# Mutating a minibinder against a bacterial response regulatory domain

The target was a bacterial response regulatory domain-containing protein.

Target sequence: MDKKQKTVMIVEDDLILNLLYESYLEKLGYGAEGELVYGKTAIEIAKRIKPDLILMDISLEGEMDGIDAMLEIRKFSDVPVIYITGNSDPYHVERAKETNYLDYLVKPIEFDVLKESLVKNFEKL

Starting binder sequence: PSEEEERRRRYNEEIEELTEVVFPKFKKRLREYRRRNGEEPEDDEEEDNRIRRFIRRRLRELL

The two are predicted to dock like this:
Amino acid sequence: MDKKQKTVMIVEDDLILNLLYESYLEKLGYGAEGELVYGKTAIEIAKRIKPDLILMDISLEGEMDGIDAMLEIRKFSDVPVIYITGNSDPYHVERAKETNYLDYLVKPIEFDVLKESLVKNFEKL
Amino acid sequence: PSEEEERRRRYNEEIEELTEVVFPKFKKRLREYRRRNGEEPEDDEEEDNRIRRFIRRRLRELL
């Protein structure tokens, strides 16, 4: 019984968190593209690999945050996005709405929290 | 034990569990990096211990 494995692109520039999220996703049966991805490179990689889901950290190093990156991606893709963030600042939540996100998770993100979000919001699509 | 002590014990256990989850992935990324730079992969127990300590410290800072 073969199922096509869904691929999740991880946009998180902290290597330890990136690896942690990769392990969570693999435990759940997803393929994960988790090499260190910065805002501008996230846009190019999303064009190339066309992931089934993006797990996007809002706080990225550089001039472009994760919401900015997602707004650029929306110019060519409707790929589902789940945001992760260090806080739930209302300003960022309002900006994120323009990207039509599936969920908005506050760090630290535990395995069960990520699992529940994917089951509720992504796997039902 | 108090609820606070139990909570601290669970946190420490979680950090240790996550360290062991991340460690092989970190080593894989390190081996790939070294391979691209023409270096031979090495198994070194002292380096492994240093890597685990680094990961543990980072997880405590992040979580």

All structures and binding effects described here were predicted by computation, and none was measured.

## Round 1: F26V

F26V replaced a phenylalanine in the binder's first helix that lay against the target's L15, I16 and L19. Predicted affinity decreased, and the starting design was kept. Valine only grazed target I16 and L19 and no longer reached L15. It was probably too short to cover this hydrophobic patch, and β-branched residues also tend to suit helices poorly.

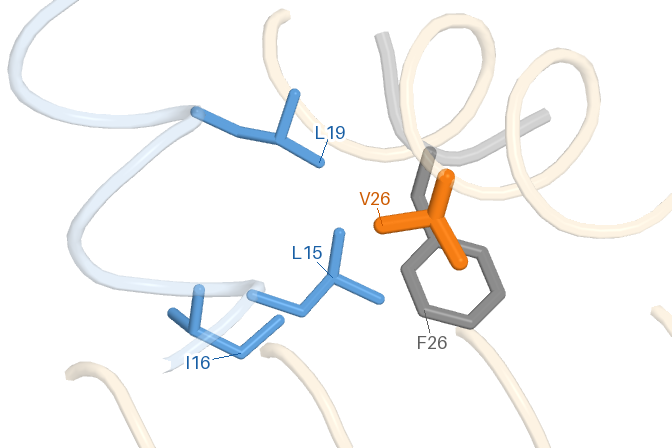
F26V beside target L15, I16 and L19, with the old side chain in gray, the new one in orange and target residues in blue. In every panel, a dashed line is a polar contact in that particular model; the discussion ignores those that don't recur across predictions.

## Round 2: L18N

The binder's L18, in the first helix, made only glancing contact with target L20 and was changed to asparagine. The mutant ranked better and became the best design so far. Its N18 rested against target L20, as did binder L63, while binder V21 met target S23. Binder R29 lost a hydrogen bond to the target's own N18. Since the asparagine made no hydrogen bond to the target, the benefit may have come from a slightly different seating of the helices.

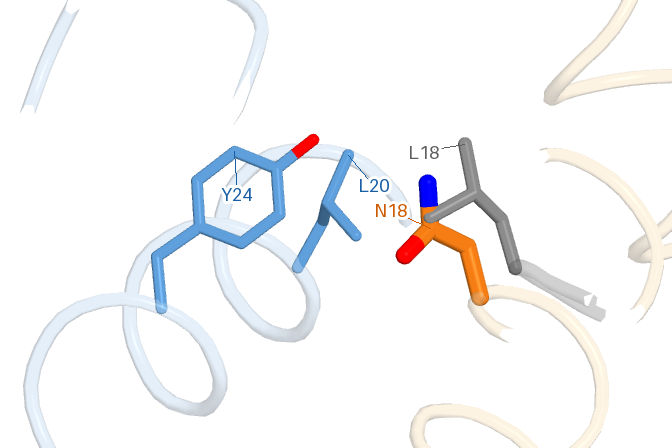
L18N with target L20 and Y24.

## Round 3: E14H + F26A + R58Y + L63R

Binder E14 sat near the like-charged target E110, and F26 covered the hydrophobic patch. In the second helix, R58 formed a salt bridge with target D14 and leaned on I16, while the binder's terminal L63 touched target L20. Mutating all four brought a large predicted loss, and the set was discarded. The complex could not be modelled reliably. Removing the ring and placing a charge beside a target leucine were both plausible causes, but their effects could not be separated.

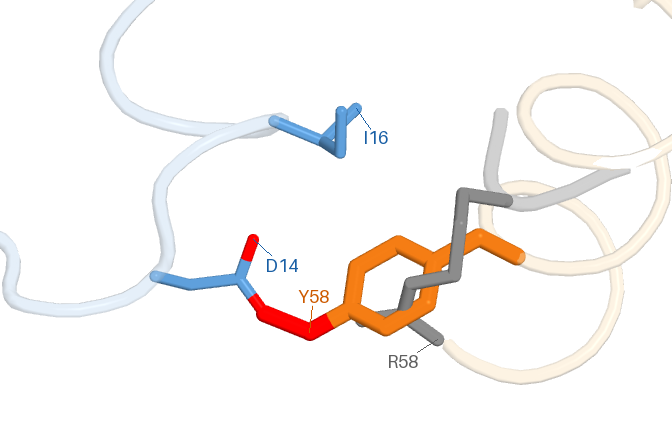
R58Y with target D14 and I16.

## Round 4: F54M + L63Q

Binder F54, in the second helix, lay against target I16, and binder L63 against target L20. With both replaced, the design ranked far worse and was dropped. M54 merely brushed target I16, and Q63 left L20 for a faint contact with P108. Binder I55 moved onto target I16, but binder L62 lost it, and V21 lost target S23. Thinner hydrophobic cover of I16 and L20 was the likely cost.

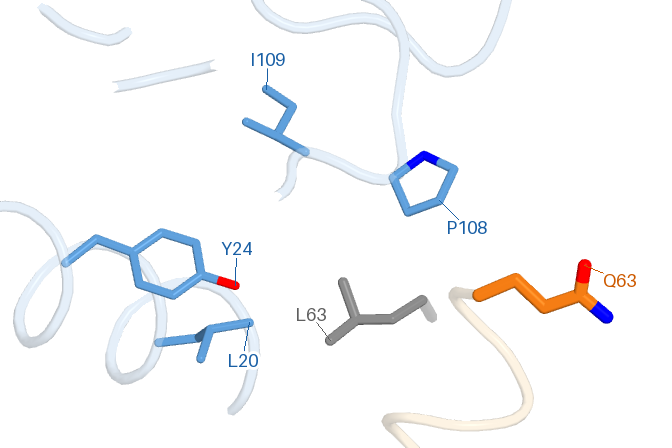
L63Q with target L20, Y24, P108 and I109.

## Round 5: F26W

F26W enlarged the binder's ring over target L15, I16 and L19. This design was predicted to bind worse and was not kept. Tryptophan touched the same residues, so the contacts did not explain the loss. Taken with F26V, the result suggested a preferred size and shape, with the bulky indole perhaps fitting awkwardly.

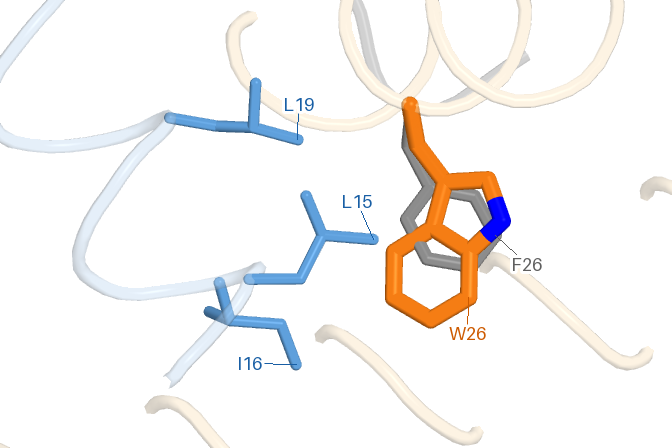
F26W with target L15, I16 and L19.

## Round 6: K25L + F26Y + E32A + L62H

Binder K25, in the first helix, lay along target L19, E22 and S23 and formed salt bridges with E22 and E26. Binder F26 covered its patch, E32 had no lasting contact, and L62, late in the second helix, touched target I16 and L17. Predicted affinity was essentially unchanged, so none of the mutations was carried forward.

L25 gave up the salt bridges but retained the packing, Y26 matched the phenylalanine's contacts, and A32 stayed clear. H62 left target I16, kept L17 and hydrogen-bonded to D14. Binder R29 regained its bond to target N18, and binder I55 met target I16. Gains and losses may have cancelled.

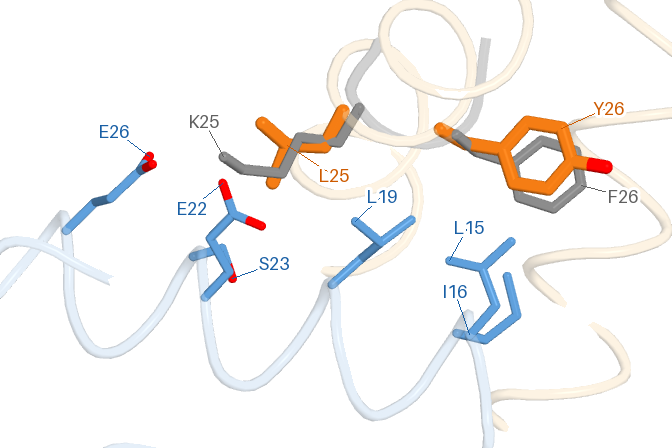
K25L and F26Y with target L15, I16, L19, E22, S23 and E26.

## Round 7: N18F + F26L

These mutations changed binder N18, which rested on target L20, and binder F26, which spanned target L15, I16 and L19. Predicted affinity fell sharply, and both were rejected. No dependable binding arrangement emerged. A ring at position 18 may have crowded a site that suited asparagine, or leucine may have covered the patch too poorly.

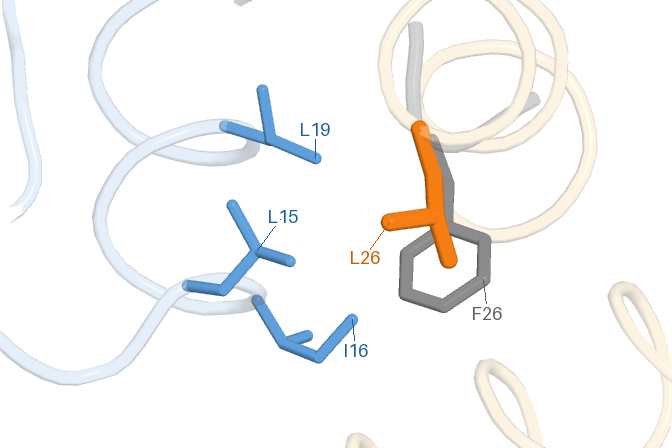
F26L with target L15, I16 and L19.

## Round 8: I55S

Binder I55, in the second helix, only skimmed target I16. Changing it to serine gave a predicted loss, so isoleucine stayed. Serine skimmed the same residue, while binder V22 gained contact with target I16 and binder L62 with target D14. These contacts offered no clear explanation. Isoleucine may have helped hold the binder's helices together, a job for which a small polar residue is poorly suited.

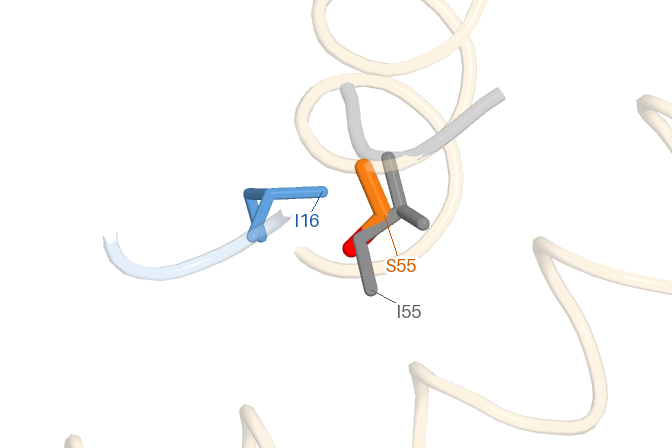
I55S with target I16.

## Round 9: E14D + F26I + F54Y + L59M

Binder E14 lay near target E110, F26 covered the hydrophobic patch, and both F54 and L59 pressed on target I16 from the second helix. The combination ranked worse and was set aside. D14 in the binder preserved the charge conflict, I26 retained only target L19, and Y54 hardly reached target I16, although M59 still did. Binder L63 shifted from target L20 to P108, and binder V21 lost target S23. New contacts from binder I55 to target I16 and binder L62 to target D14 apparently did not make up for the weaker packing.

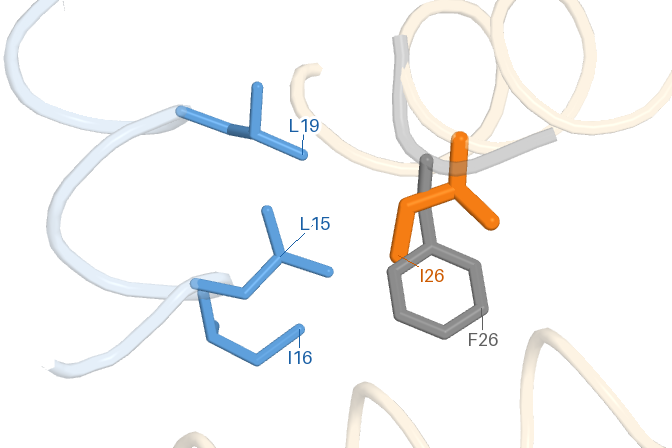
F26I with target L15, I16 and L19.

## Round 10: V22L + F26W + R29E + I55M

In the binder's first helix, V22 touched target L19 and L20, F26 covered the patch, and R29 lay against target L19. Binder I55 grazed target I16. The mutant was predicted to bind far worse and was abandoned. Its placement on the target was too uncertain to interpret. F26W had already been unfavorable alone, and R29E probably put a negative charge near target E22, the arginine's salt-bridge partner in the starting design.

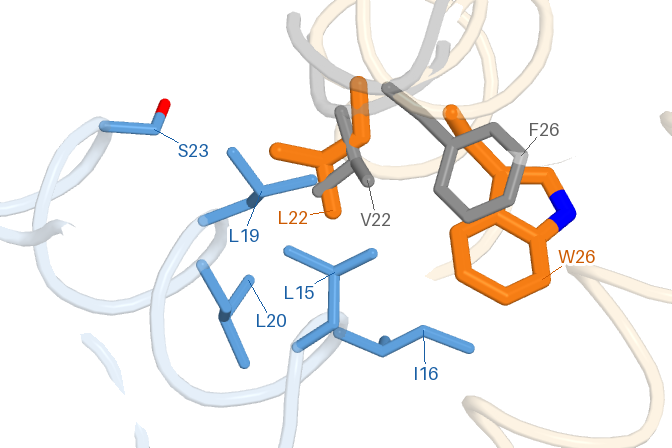
F26W and V22L with target L15, I16, L19, L20 and S23.

## Round 11: E14M + F26Y

Binder E14, close to the like charge of target E110, became methionine, and F26, over target L15, I16 and L19, became tyrosine. Predicted affinity increased, making this the best design so far. M14 lightly touched target E110, and Y26 kept the ring's full set of partners. Relief of charge repulsion was a plausible reason, as was a better fit of tyrosine, but neither mutation was tried alone.

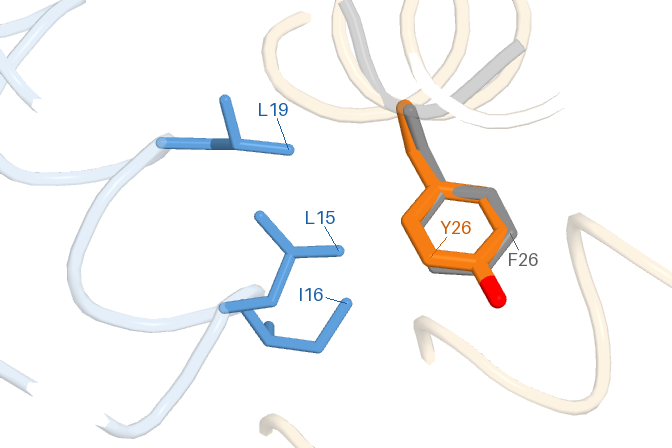
F26Y with target L15, I16 and L19.

## Round 12: F54L + L63A

Smaller side chains replaced binder F54, against target I16, and binder L63, against target L20. The result was a predicted loss, and neither was retained. L54 made only slight contact with target I16, and A63 left L20 and just brushed P108. Binder I55 gained target I16, but L62 lost it, and binder K25 no longer lay against target E22. As in round 4, less hydrophobic surface seemed to be buried.

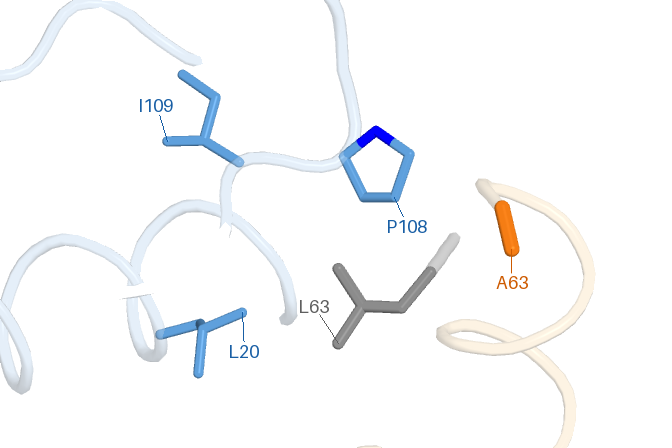
L63A with target L20, P108 and I109.

## Round 13: K25R + R58I + L62I + L63N

Binder K25 formed salt bridges with target E22 and E26, and binder R58 with target D14. Binder L62 touched target D14, I16 and L17, and L63 touched target L20. This set ranked far worse and went no further.

R25 kept its salt bridges, whereas I58 retained only the contact with target I16. I62 touched just target L17, and N63 moved to P108. Binder N18 gained a hydrogen bond to target Y24, and binder V22 and I55 met target I16. Disrupted packing at the binder's C-terminal end may have outweighed these additions, though no single mutation could be blamed.

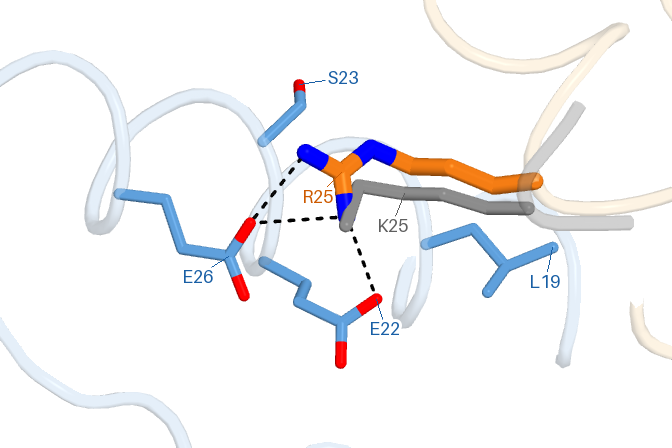
K25R with target L19, E22, S23 and E26.

## Round 14: R50E

R50E reversed a charge in the binder's second helix at a position with no stable target contact. The ranking hardly moved, and the mutation was not adopted. Glutamate also stayed clear of the target, probably too far away for its charge to matter.

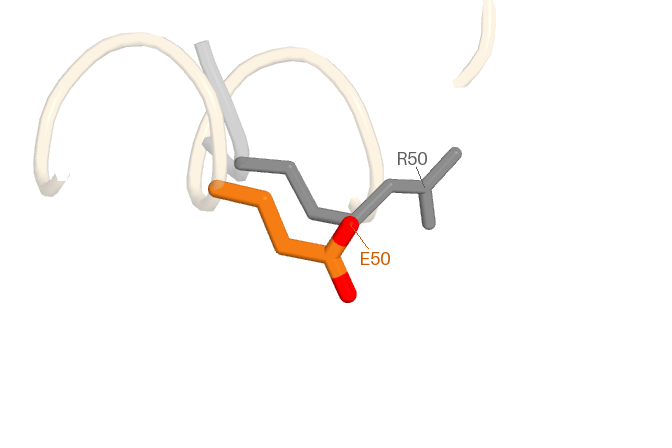
R50E, with no target residue near enough to be drawn.

## Round 15: K25Y

Tyrosine replaced binder K25, which lay along target L19, E22 and S23 and paired with the charges of E22 and E26. Predicted affinity decreased steeply, so lysine remained. Y25 kept the packing partners and both touched and hydrogen-bonded to target E26, while binder R29 bonded to target N18. The salt bridges were gone, but leucine had also removed them in round 6 without a net loss. The bulky, rigid ring may therefore have been part of the problem, despite its added contacts.

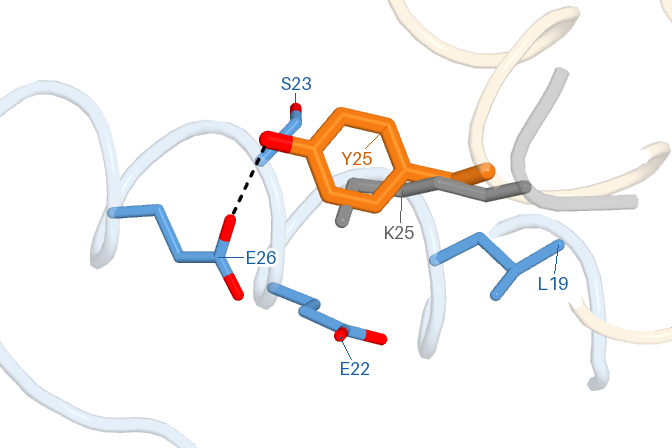
K25Y with target L19, E22, S23 and E26.

## Round 16: R36E

Binder R36, late in the first helix, had no persistent contact with the target. Swapping it for glutamate left predicted affinity about the same, and the best design so far stood. E36 made no lasting contact either, consistent with a position outside the interface.

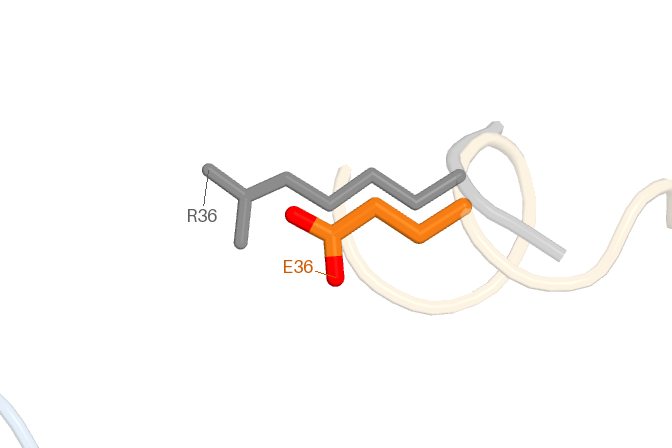
R36E, with no target residue within drawing range.

## Round 17: E4A + V21A + K25L + R58I

Binder E4 had no steady target contact, and V21 grazed target S23. Binder K25 formed salt bridges with target E22 and E26, while binder R58 paired with target D14 and leaned on I16. Together the mutations gave a predicted gain and were carried forward as the best design so far.

A4 stayed clear, and A21 still grazed target S23. L25 lay along target L19, E22 and S23, I58 rested on I16, and binder L59 gained target L20. Exposed salt bridges often contribute little because water competes for the charges, so hydrophobic packing may have been worth more. Credit belonged to the set, since K25L and R58I had each appeared earlier in combinations that brought no gain.

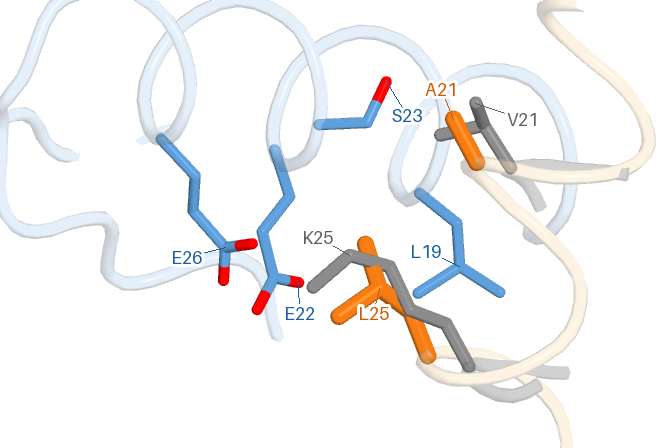
K25L and V21A with target L19, E22, S23 and E26.

## Round 18: N12D + E40N

Neither binder N12, in the first helix, nor E40, in the connecting loop, was in regular contact with the target. The double mutant ranked about level and was not taken up. Both new side chains also stayed out of the interface, which probably explained the indifference.

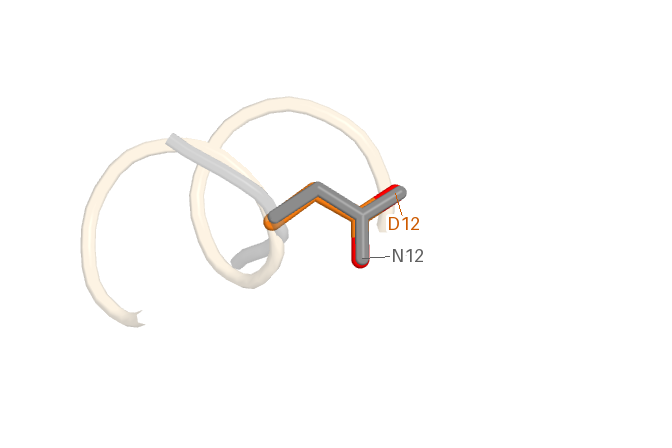
N12D, with no target residue close enough to appear.

## Round 19: N18S + V22I + L25F + F54L

Binder N18 touched target L20, V22 touched L19 and L20, L25 lay along L19, E22 and S23, and F54 rested on I16. Changing them together produced a large predicted loss, and the mutations were discarded. No trustworthy model of the complex was obtained. The ring at position 25 recalled K25Y, and F54L recalled round 12, but the cause remained unresolved.

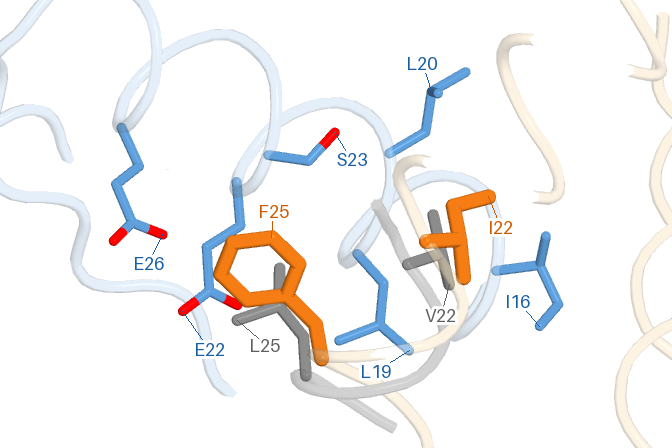
L25F and V22I with target I16, L19, L20, E22, S23 and E26.

## The final design

The best design overall came from round 17 and carried E4A + E14M + L18N + V21A + K25L + F26Y + R58I. It ranked far better than the starting design, and its interface was predicted with confidence.

Final binder sequence: PSEAEERRRRYNEMIEENTEAVFPLYKKRLREYRRRNGEEPEDDEEEDNRIRRFIRRILRELL

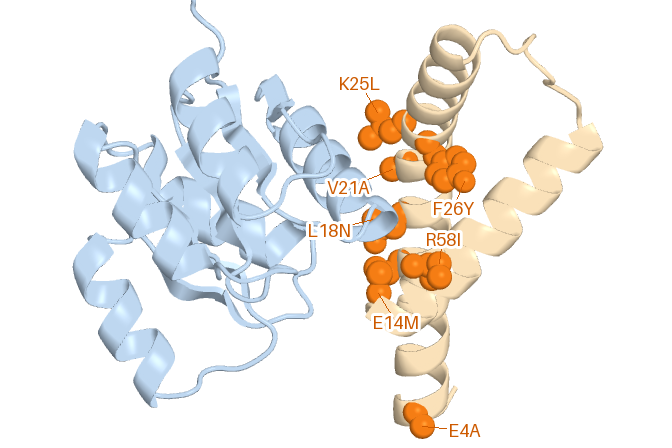
The whole final complex, with the target in pale blue, the binder in pale orange and side chains that differ from the start as orange spheres.

## What this target wants from a binder

The predictions favored close cover of the target's hydrophobic helical face, formed by L15, I16, L17, L19 and L20. In the binder's first helix, that meant tyrosine or phenylalanine at position 26, valine at 22, asparagine rather than leucine at 18, and leucine or lysine at 25. Binder R29 supplied the polar anchor in the final model, with a salt bridge to target E22 and hydrogen bonds to target N18 and the backbone of G34.

From the second helix and tail, the predictions favored hydrophobic side chains: F54, I58 and L59 on target I16, L62 on target L17, and L59 and L63 on target L20, with I55 in support. Every design that replaced binder F54 or L63 ranked worse, though always with other mutations present.

The predictions argued against small residues or tryptophan at binder position 26, an aromatic ring at 25 and serine at 55. More tentatively, they disfavored acidic residues at 14 and 29, near the target's glutamates. The salt bridges from positions 25 and 58 appeared dispensable, and charge changes away from the interface made little predicted difference.